# A minibinder against bacterial beta-lactamase

The target is a bacterial beta-lactamase.

Target sequence: MDDLFAGIAAYDAGDYTKAHEILYPLAAYKRDPEAQFHMGMIYFYGEGVEKDIDKAMEWWKKAMRNGHVDAAYRLSEIATSTKTTF

Starting binder sequence: NPAASQLSAEERERIMHPPLAARKKMFRKLEALAREFERKGGKSERAEFVLEIYLKFSRALEREERRAQ

Structure prediction before any mutation:
Amino acid sequence: MDDLFAGIAAYDAGDYTKAHEILYPLAAYKRDPEAQFHMGMIYFYGEGVEKDIDKAMEWWKKAMRNGHVDAAYRLSEIATSTKTTF
Amino acid sequence: NPAASQLSAEERERIMHPPLAARKKMFRKLEALAREFERKGGKSERAEFVLEIYLKFSRALEREERRAQ
Repeated sequence: MDDLFAGIAAYDAGDYTKAHEILYPLAAYKRDPEAQFHMGMIYFYGEGVEKDIDKAMEWWKKAMRNGHVDAAYRLSEIATSTKTTF
Repeated sequence: NPAASQLSAEERERIMHPPLAARKKMFRKLEALAREFERKGGKSERAEFVLEIYLKFSRALEREERRAQ
């Protein structure tokens, strides 16, 4: 999609405010898994927003449920790095 | 972005598009964790989270491998 491409390009250029503006509607309303994945990146690394791991995980769970492999990888990385018991 | 970014372009690329070998390695770690939860019989939020990831990751990985062939 043209809007998705523009949002990803803004993200890659480091214009995270613009990226968030473009990607959020696609992630929230169109449920685009690639947009959802990028929203997770934005919150996990605090890119243009305050870092928020819980929000990042919520976005990546949505992306994973829509078939996004790299979101599943990121969630797996978090889940397997924990030493806490059940 | 500021030069103080914690991620190089190469690191970002690996995060955004991890190679197949890295994805398979991560899947094996996740599988081991899921089997451990099953062996202990826990039904915690973390155990359910791990199981959901395991199932979704497995399906997604199968689709990626088929499209690459």

All structures here, and every verdict on whether a mutation strengthens, weakens or maintains binding, come from computation rather than measurement.

## Helices 2 and 3 at the central surface

The first trial is R23F, in binder helix 2, where Arg23 rests against target Tyr73. The mutation is predicted to be neutral, and the starting design stays. Phe23 touches target Val69 and Tyr73, and binder Ala22 also reaches Tyr73, but helix 1 loses a hydrogen bond to target Tyr16 and some packing with Tyr11. These gains and losses may cancel.

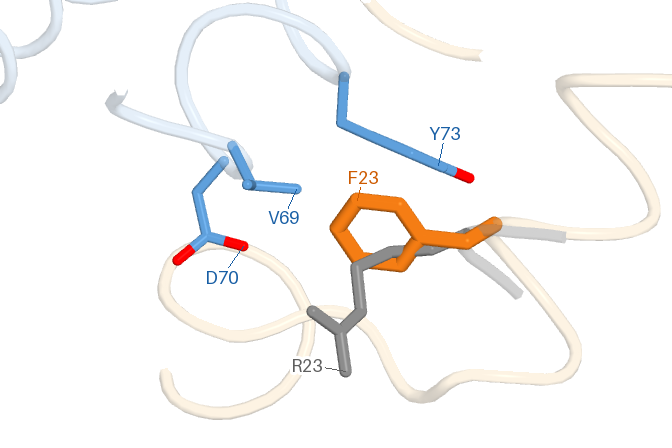
R23F beside target Val69, Asp70 and Tyr73, with the old side chain gray, the new one orange and target residues blue. Throughout, dashed lines are the polar contacts of just the one model drawn; only those that persist from model to model count as bonds in the text.

I53E replaces a helix 3 isoleucine nestled against target Met64, Leu75 and Ser76. Predicted affinity is far lower, and the variant has no reliably modelled bound position. Burying a carboxylate against this largely nonpolar patch is probably costly.

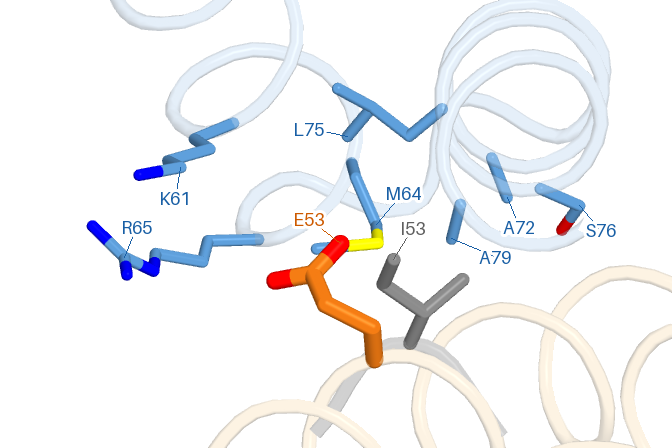
I53E laid onto the earlier design's pose, near target Met64, Leu75 and Ser76.

## The N-terminal loop

A4L changes binder Ala4, which has no consistent contact with the target. The mutation is predicted to be beneficial, and this variant becomes the best design so far. Leu4 lies against target Tyr45, suggesting that the longer hydrophobic side chain covers a ring that alanine cannot reach. That apparently outweighs the loss of binder Arg12's hydrogen bonds to target Tyr11 and Tyr16, and of binder Ile15's packing against target Met41.

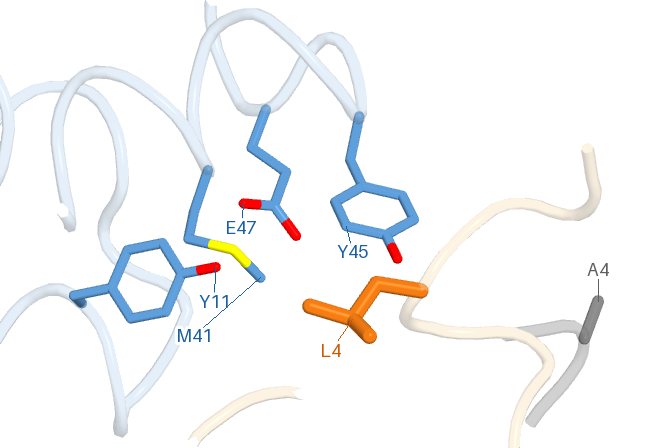
A4L near target Tyr11, Met41 and Tyr45, with the old binder laid onto the new pose.

## Along helix 3

R46K alters the binder arginine that donates a hydrogen bond to the backbone of target Ala79. Predicted affinity is essentially unchanged, so Arg46 stays. Lys46 only grazes target Ala79 and Phe86, which suggests that the hydrogen bond contributes little.

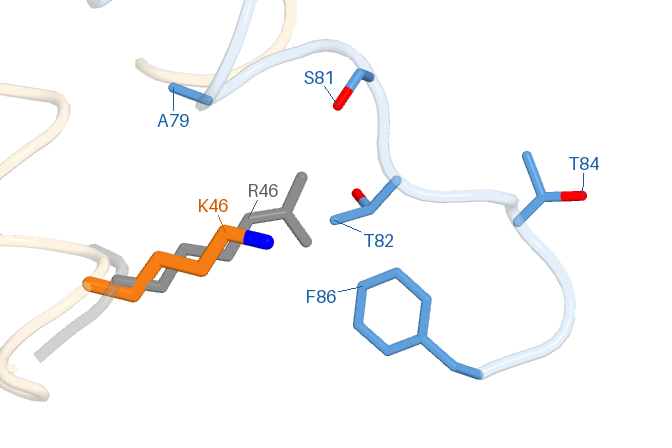
R46K beside target Ala79 and Phe86.

In the A60N trial, the original binder alanine sits against target Val69. The change is predicted to be deleterious. Asn60 still meets Val69, but binder Phe57 loses that contact, and binder Lys56 parts from target Arg65. The larger, polar amide may push this stretch of helix away.

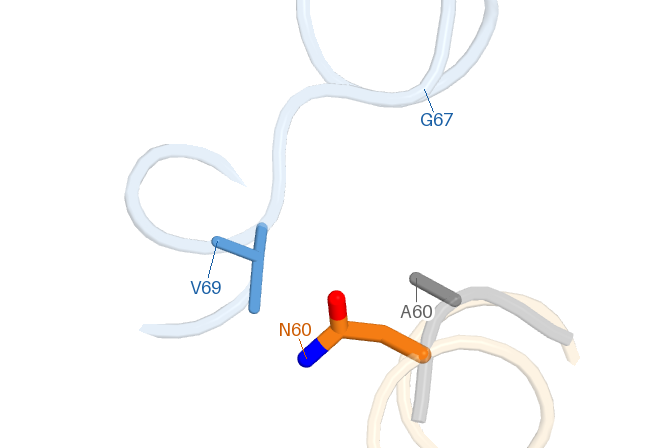
A60N beside target Gly67 and Val69.

F57D replaces a binder ring that, in the best design so far, contacts target Val69, Ala72, Tyr73 and Ser76. Predicted affinity drops steeply, and no dependable complex emerges. Aspartate probably leaves much of this surface uncovered while bringing a charge into nonpolar surroundings.

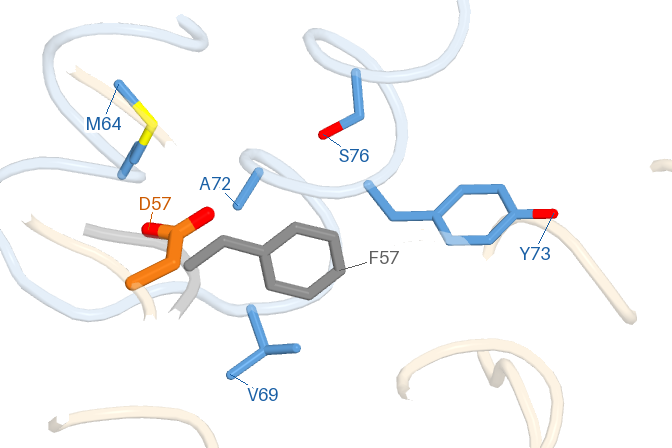
F57D laid onto the earlier design's pose, among target Val69, Ala72, Tyr73 and Ser76.

## Helix 1 and the N-terminus

I15P changes a helix 1 residue that now only brushes target Met41, Tyr45 and Arg74. Predicted affinity is lower. Pro15 retains just a light touch on Arg74, while binder Leu4 loses target Tyr45 and binder Pro18 loses target Asp70. Proline lacks the backbone NH used in helical hydrogen bonding, so it may distort the helix and shift the flanking loops.

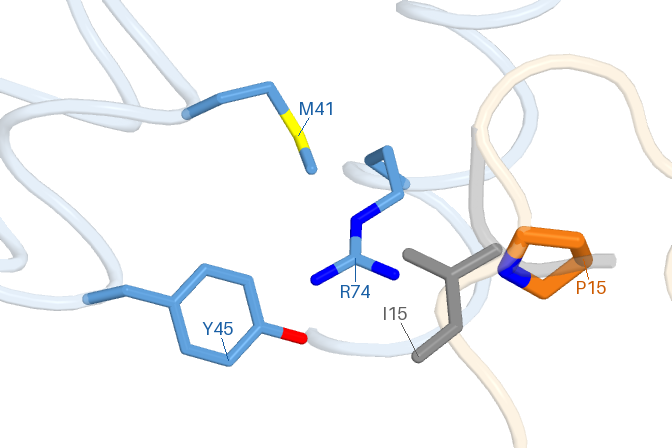
I15P near target Met41, Tyr45 and Arg74.

At the tip of the binder chain, N1F replaces an asparagine in marginal contact with target Lys51. This mutation is predicted to be deleterious. Phe1 finds no steady partner, although binder Ile15 regains its packing against target Met41. The contacts do not explain the decline.

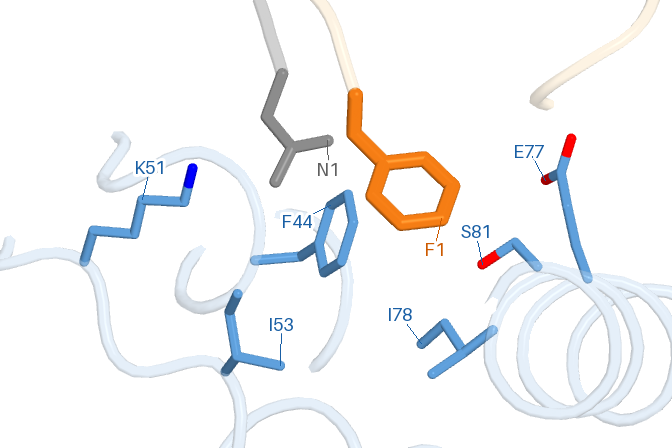
N1F with target Phe44, Lys51 and Glu77.

## Helix 2 and target Tyr73 to Thr80

M26Y substitutes the binder methionine that stretches across target Tyr73, Ser76 and Glu77. It is predicted to be strongly deleterious, and the binder's placement becomes uncertain. A rigid, bulky ring may not fit where flexible methionine does.

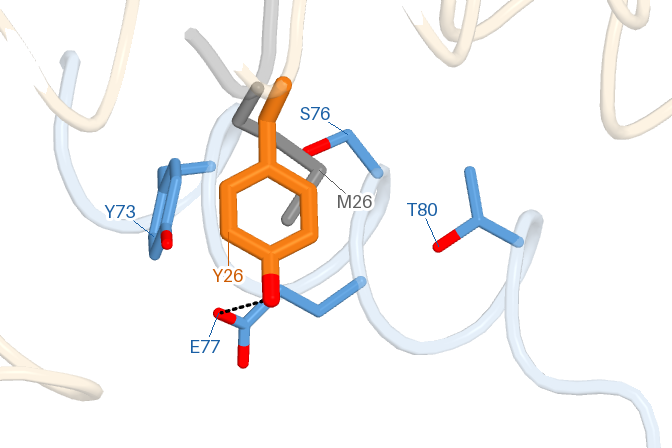
M26Y facing target Tyr73, Ser76, Glu77 and Thr80.

One turn along, L30I changes a leucine that leans on target Ser76 and Thr80. Predicted affinity is higher, making A4L+L30I the best design so far. Ile30 touches the same residues, so the contacts alone do not account for the gain. Branching closer to the backbone may give a snugger fit.

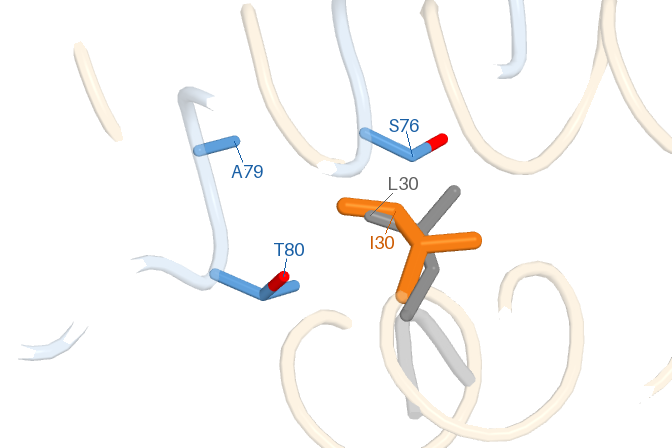
L30I beside target Ser76, Ala79 and Thr80.

I30R then replaces that isoleucine, which covers target Ser76 and Thr80. Predicted affinity is much lower, with no trustworthy bound arrangement. A site that accepts leucine and isoleucine is probably too confined for a long, charged side chain.

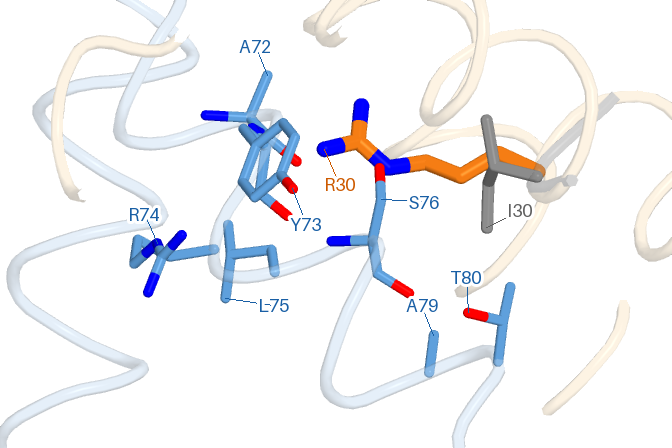
I30R laid onto the earlier design's pose, near target Tyr73, Ser76 and Thr80.

## Basic residues of helices 1 and 2

R12V removes a binder arginine that by now only skims target Tyr11 and Tyr16. The mutation is predicted to be highly deleterious, and the complex cannot be modelled with confidence. Such faint contacts do not explain so large an effect, though valine's low helix propensity could unsettle helix 1.

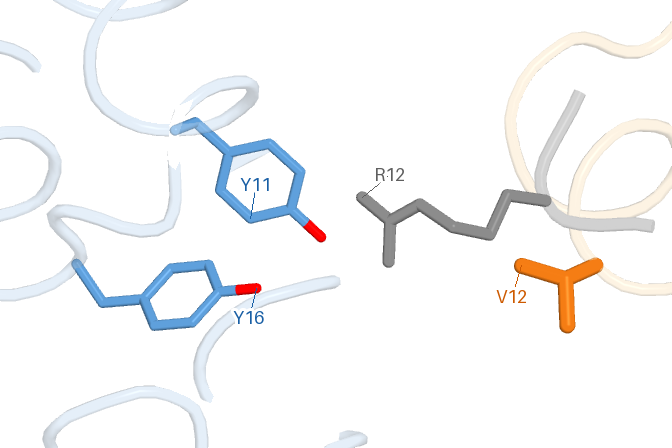
R12V laid onto the earlier design's pose, beside target Tyr11 and Tyr16.

K29T shortens a helix 2 lysine that lies against target Thr80. Predicted affinity falls sharply, leaving the binding geometry unresolved. Threonine may lack the reach of lysine's aliphatic stem, and its beta branch may weaken the helix here.

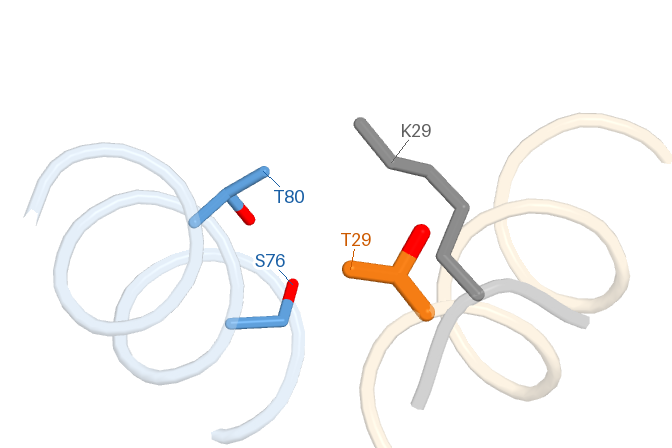
K29T near target Ser76 and Thr80.

R23K returns to binder Arg23, which now touches both Val69 and Tyr73 of the target. The mutation is predicted to be beneficial and joins A4L+L30I in the best design so far. Lys23 keeps both contacts and adds a salt bridge to target Asp70. Elsewhere, binder Glu52 gains packing against target Arg65, while binder Glu64 eases off Val69. The salt bridge is the likely source of the gain, since neither arginine nor phenylalanine forms one here.

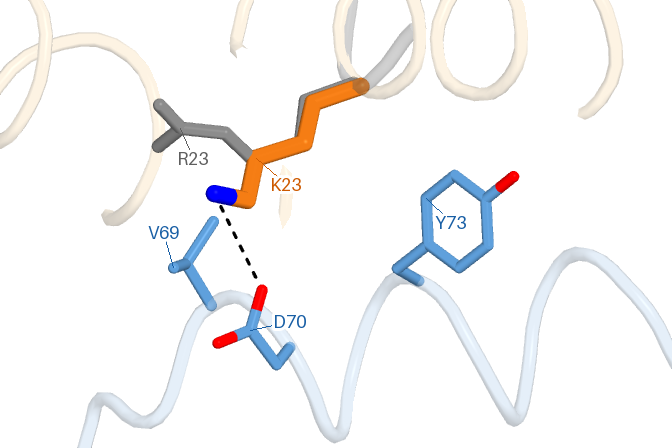
R23K beside target Val69, Asp70 and Tyr73.

## Helix 3 beside target Met64 and Val69

I53S puts a small polar residue in place of the binder isoleucine seated on target Met64, Leu75 and Ser76. Predicted affinity is far lower. Ser53 scarcely reaches Met64 and Leu75, and binder Lys29 loses target Thr80. Together with I53E, this suggests that the position needs hydrophobic bulk, and that merely avoiding charge is insufficient.

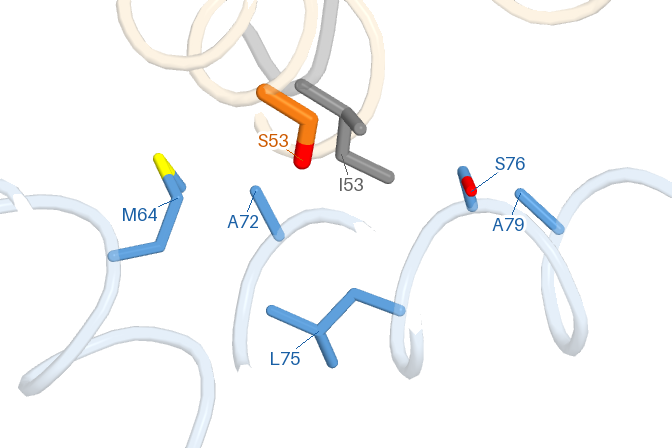
I53S among target Met64, Leu75 and Ser76.

E64Q removes the charge from a binder glutamate in glancing contact with target Val69. It is predicted to be neutral and is not carried forward. Gln64 touches Val69 just as lightly, so the charge probably matters little at this edge.

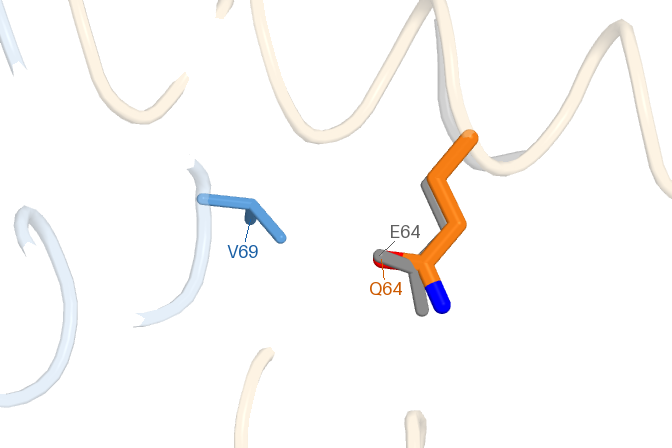
E64Q next to target Val69.

## The whole interface

The best design overall is A4L+R23K+L30I, with far higher predicted affinity than the starting design.

Its sequence: NPALSQLSAEERERIMHPPLAAKKKMFRKIEALAREFERKGGKSERAEFVLEIYLKFSRALEREERRAQ

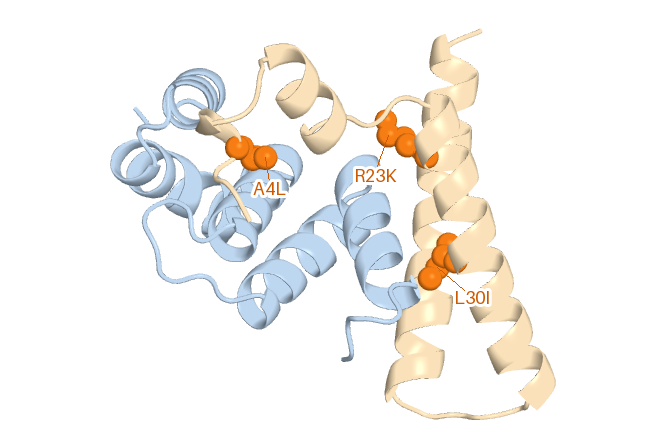
The final complex, with the target pale blue, the binder pale orange and side chains that differ from the start as orange spheres.

The predictions favor a closely fitted hydrophobic center. Binder position 53 needs nonpolar bulk against target Met64 and Leu75, and position 57 suits a large hydrophobic group such as phenylalanine over target Val69, Ala72 and Tyr73. Around target Ser76, flexible methionine is preferred to tyrosine at binder position 26, and isoleucine to leucine at 30. Binder Met16 and Phe49 also make broad modelled contacts, but no trial varies them.

Around this center, the predictions favor binder Leu4 on target Tyr45, Lys23 paired with target Asp70, Lys29 along target Thr80, and a small Ala60 beside target Val69. Binder Arg12 is worth keeping despite its sparse contacts, while positions 46 and 64 tolerate the conservative changes tried.

The binder changes to avoid, on these predictions, are charged residues at 30, 53 or 57, a small polar residue at 53, added bulk at 1, 26 or 60, proline at 15, and short beta-branched residues at 12 or 29.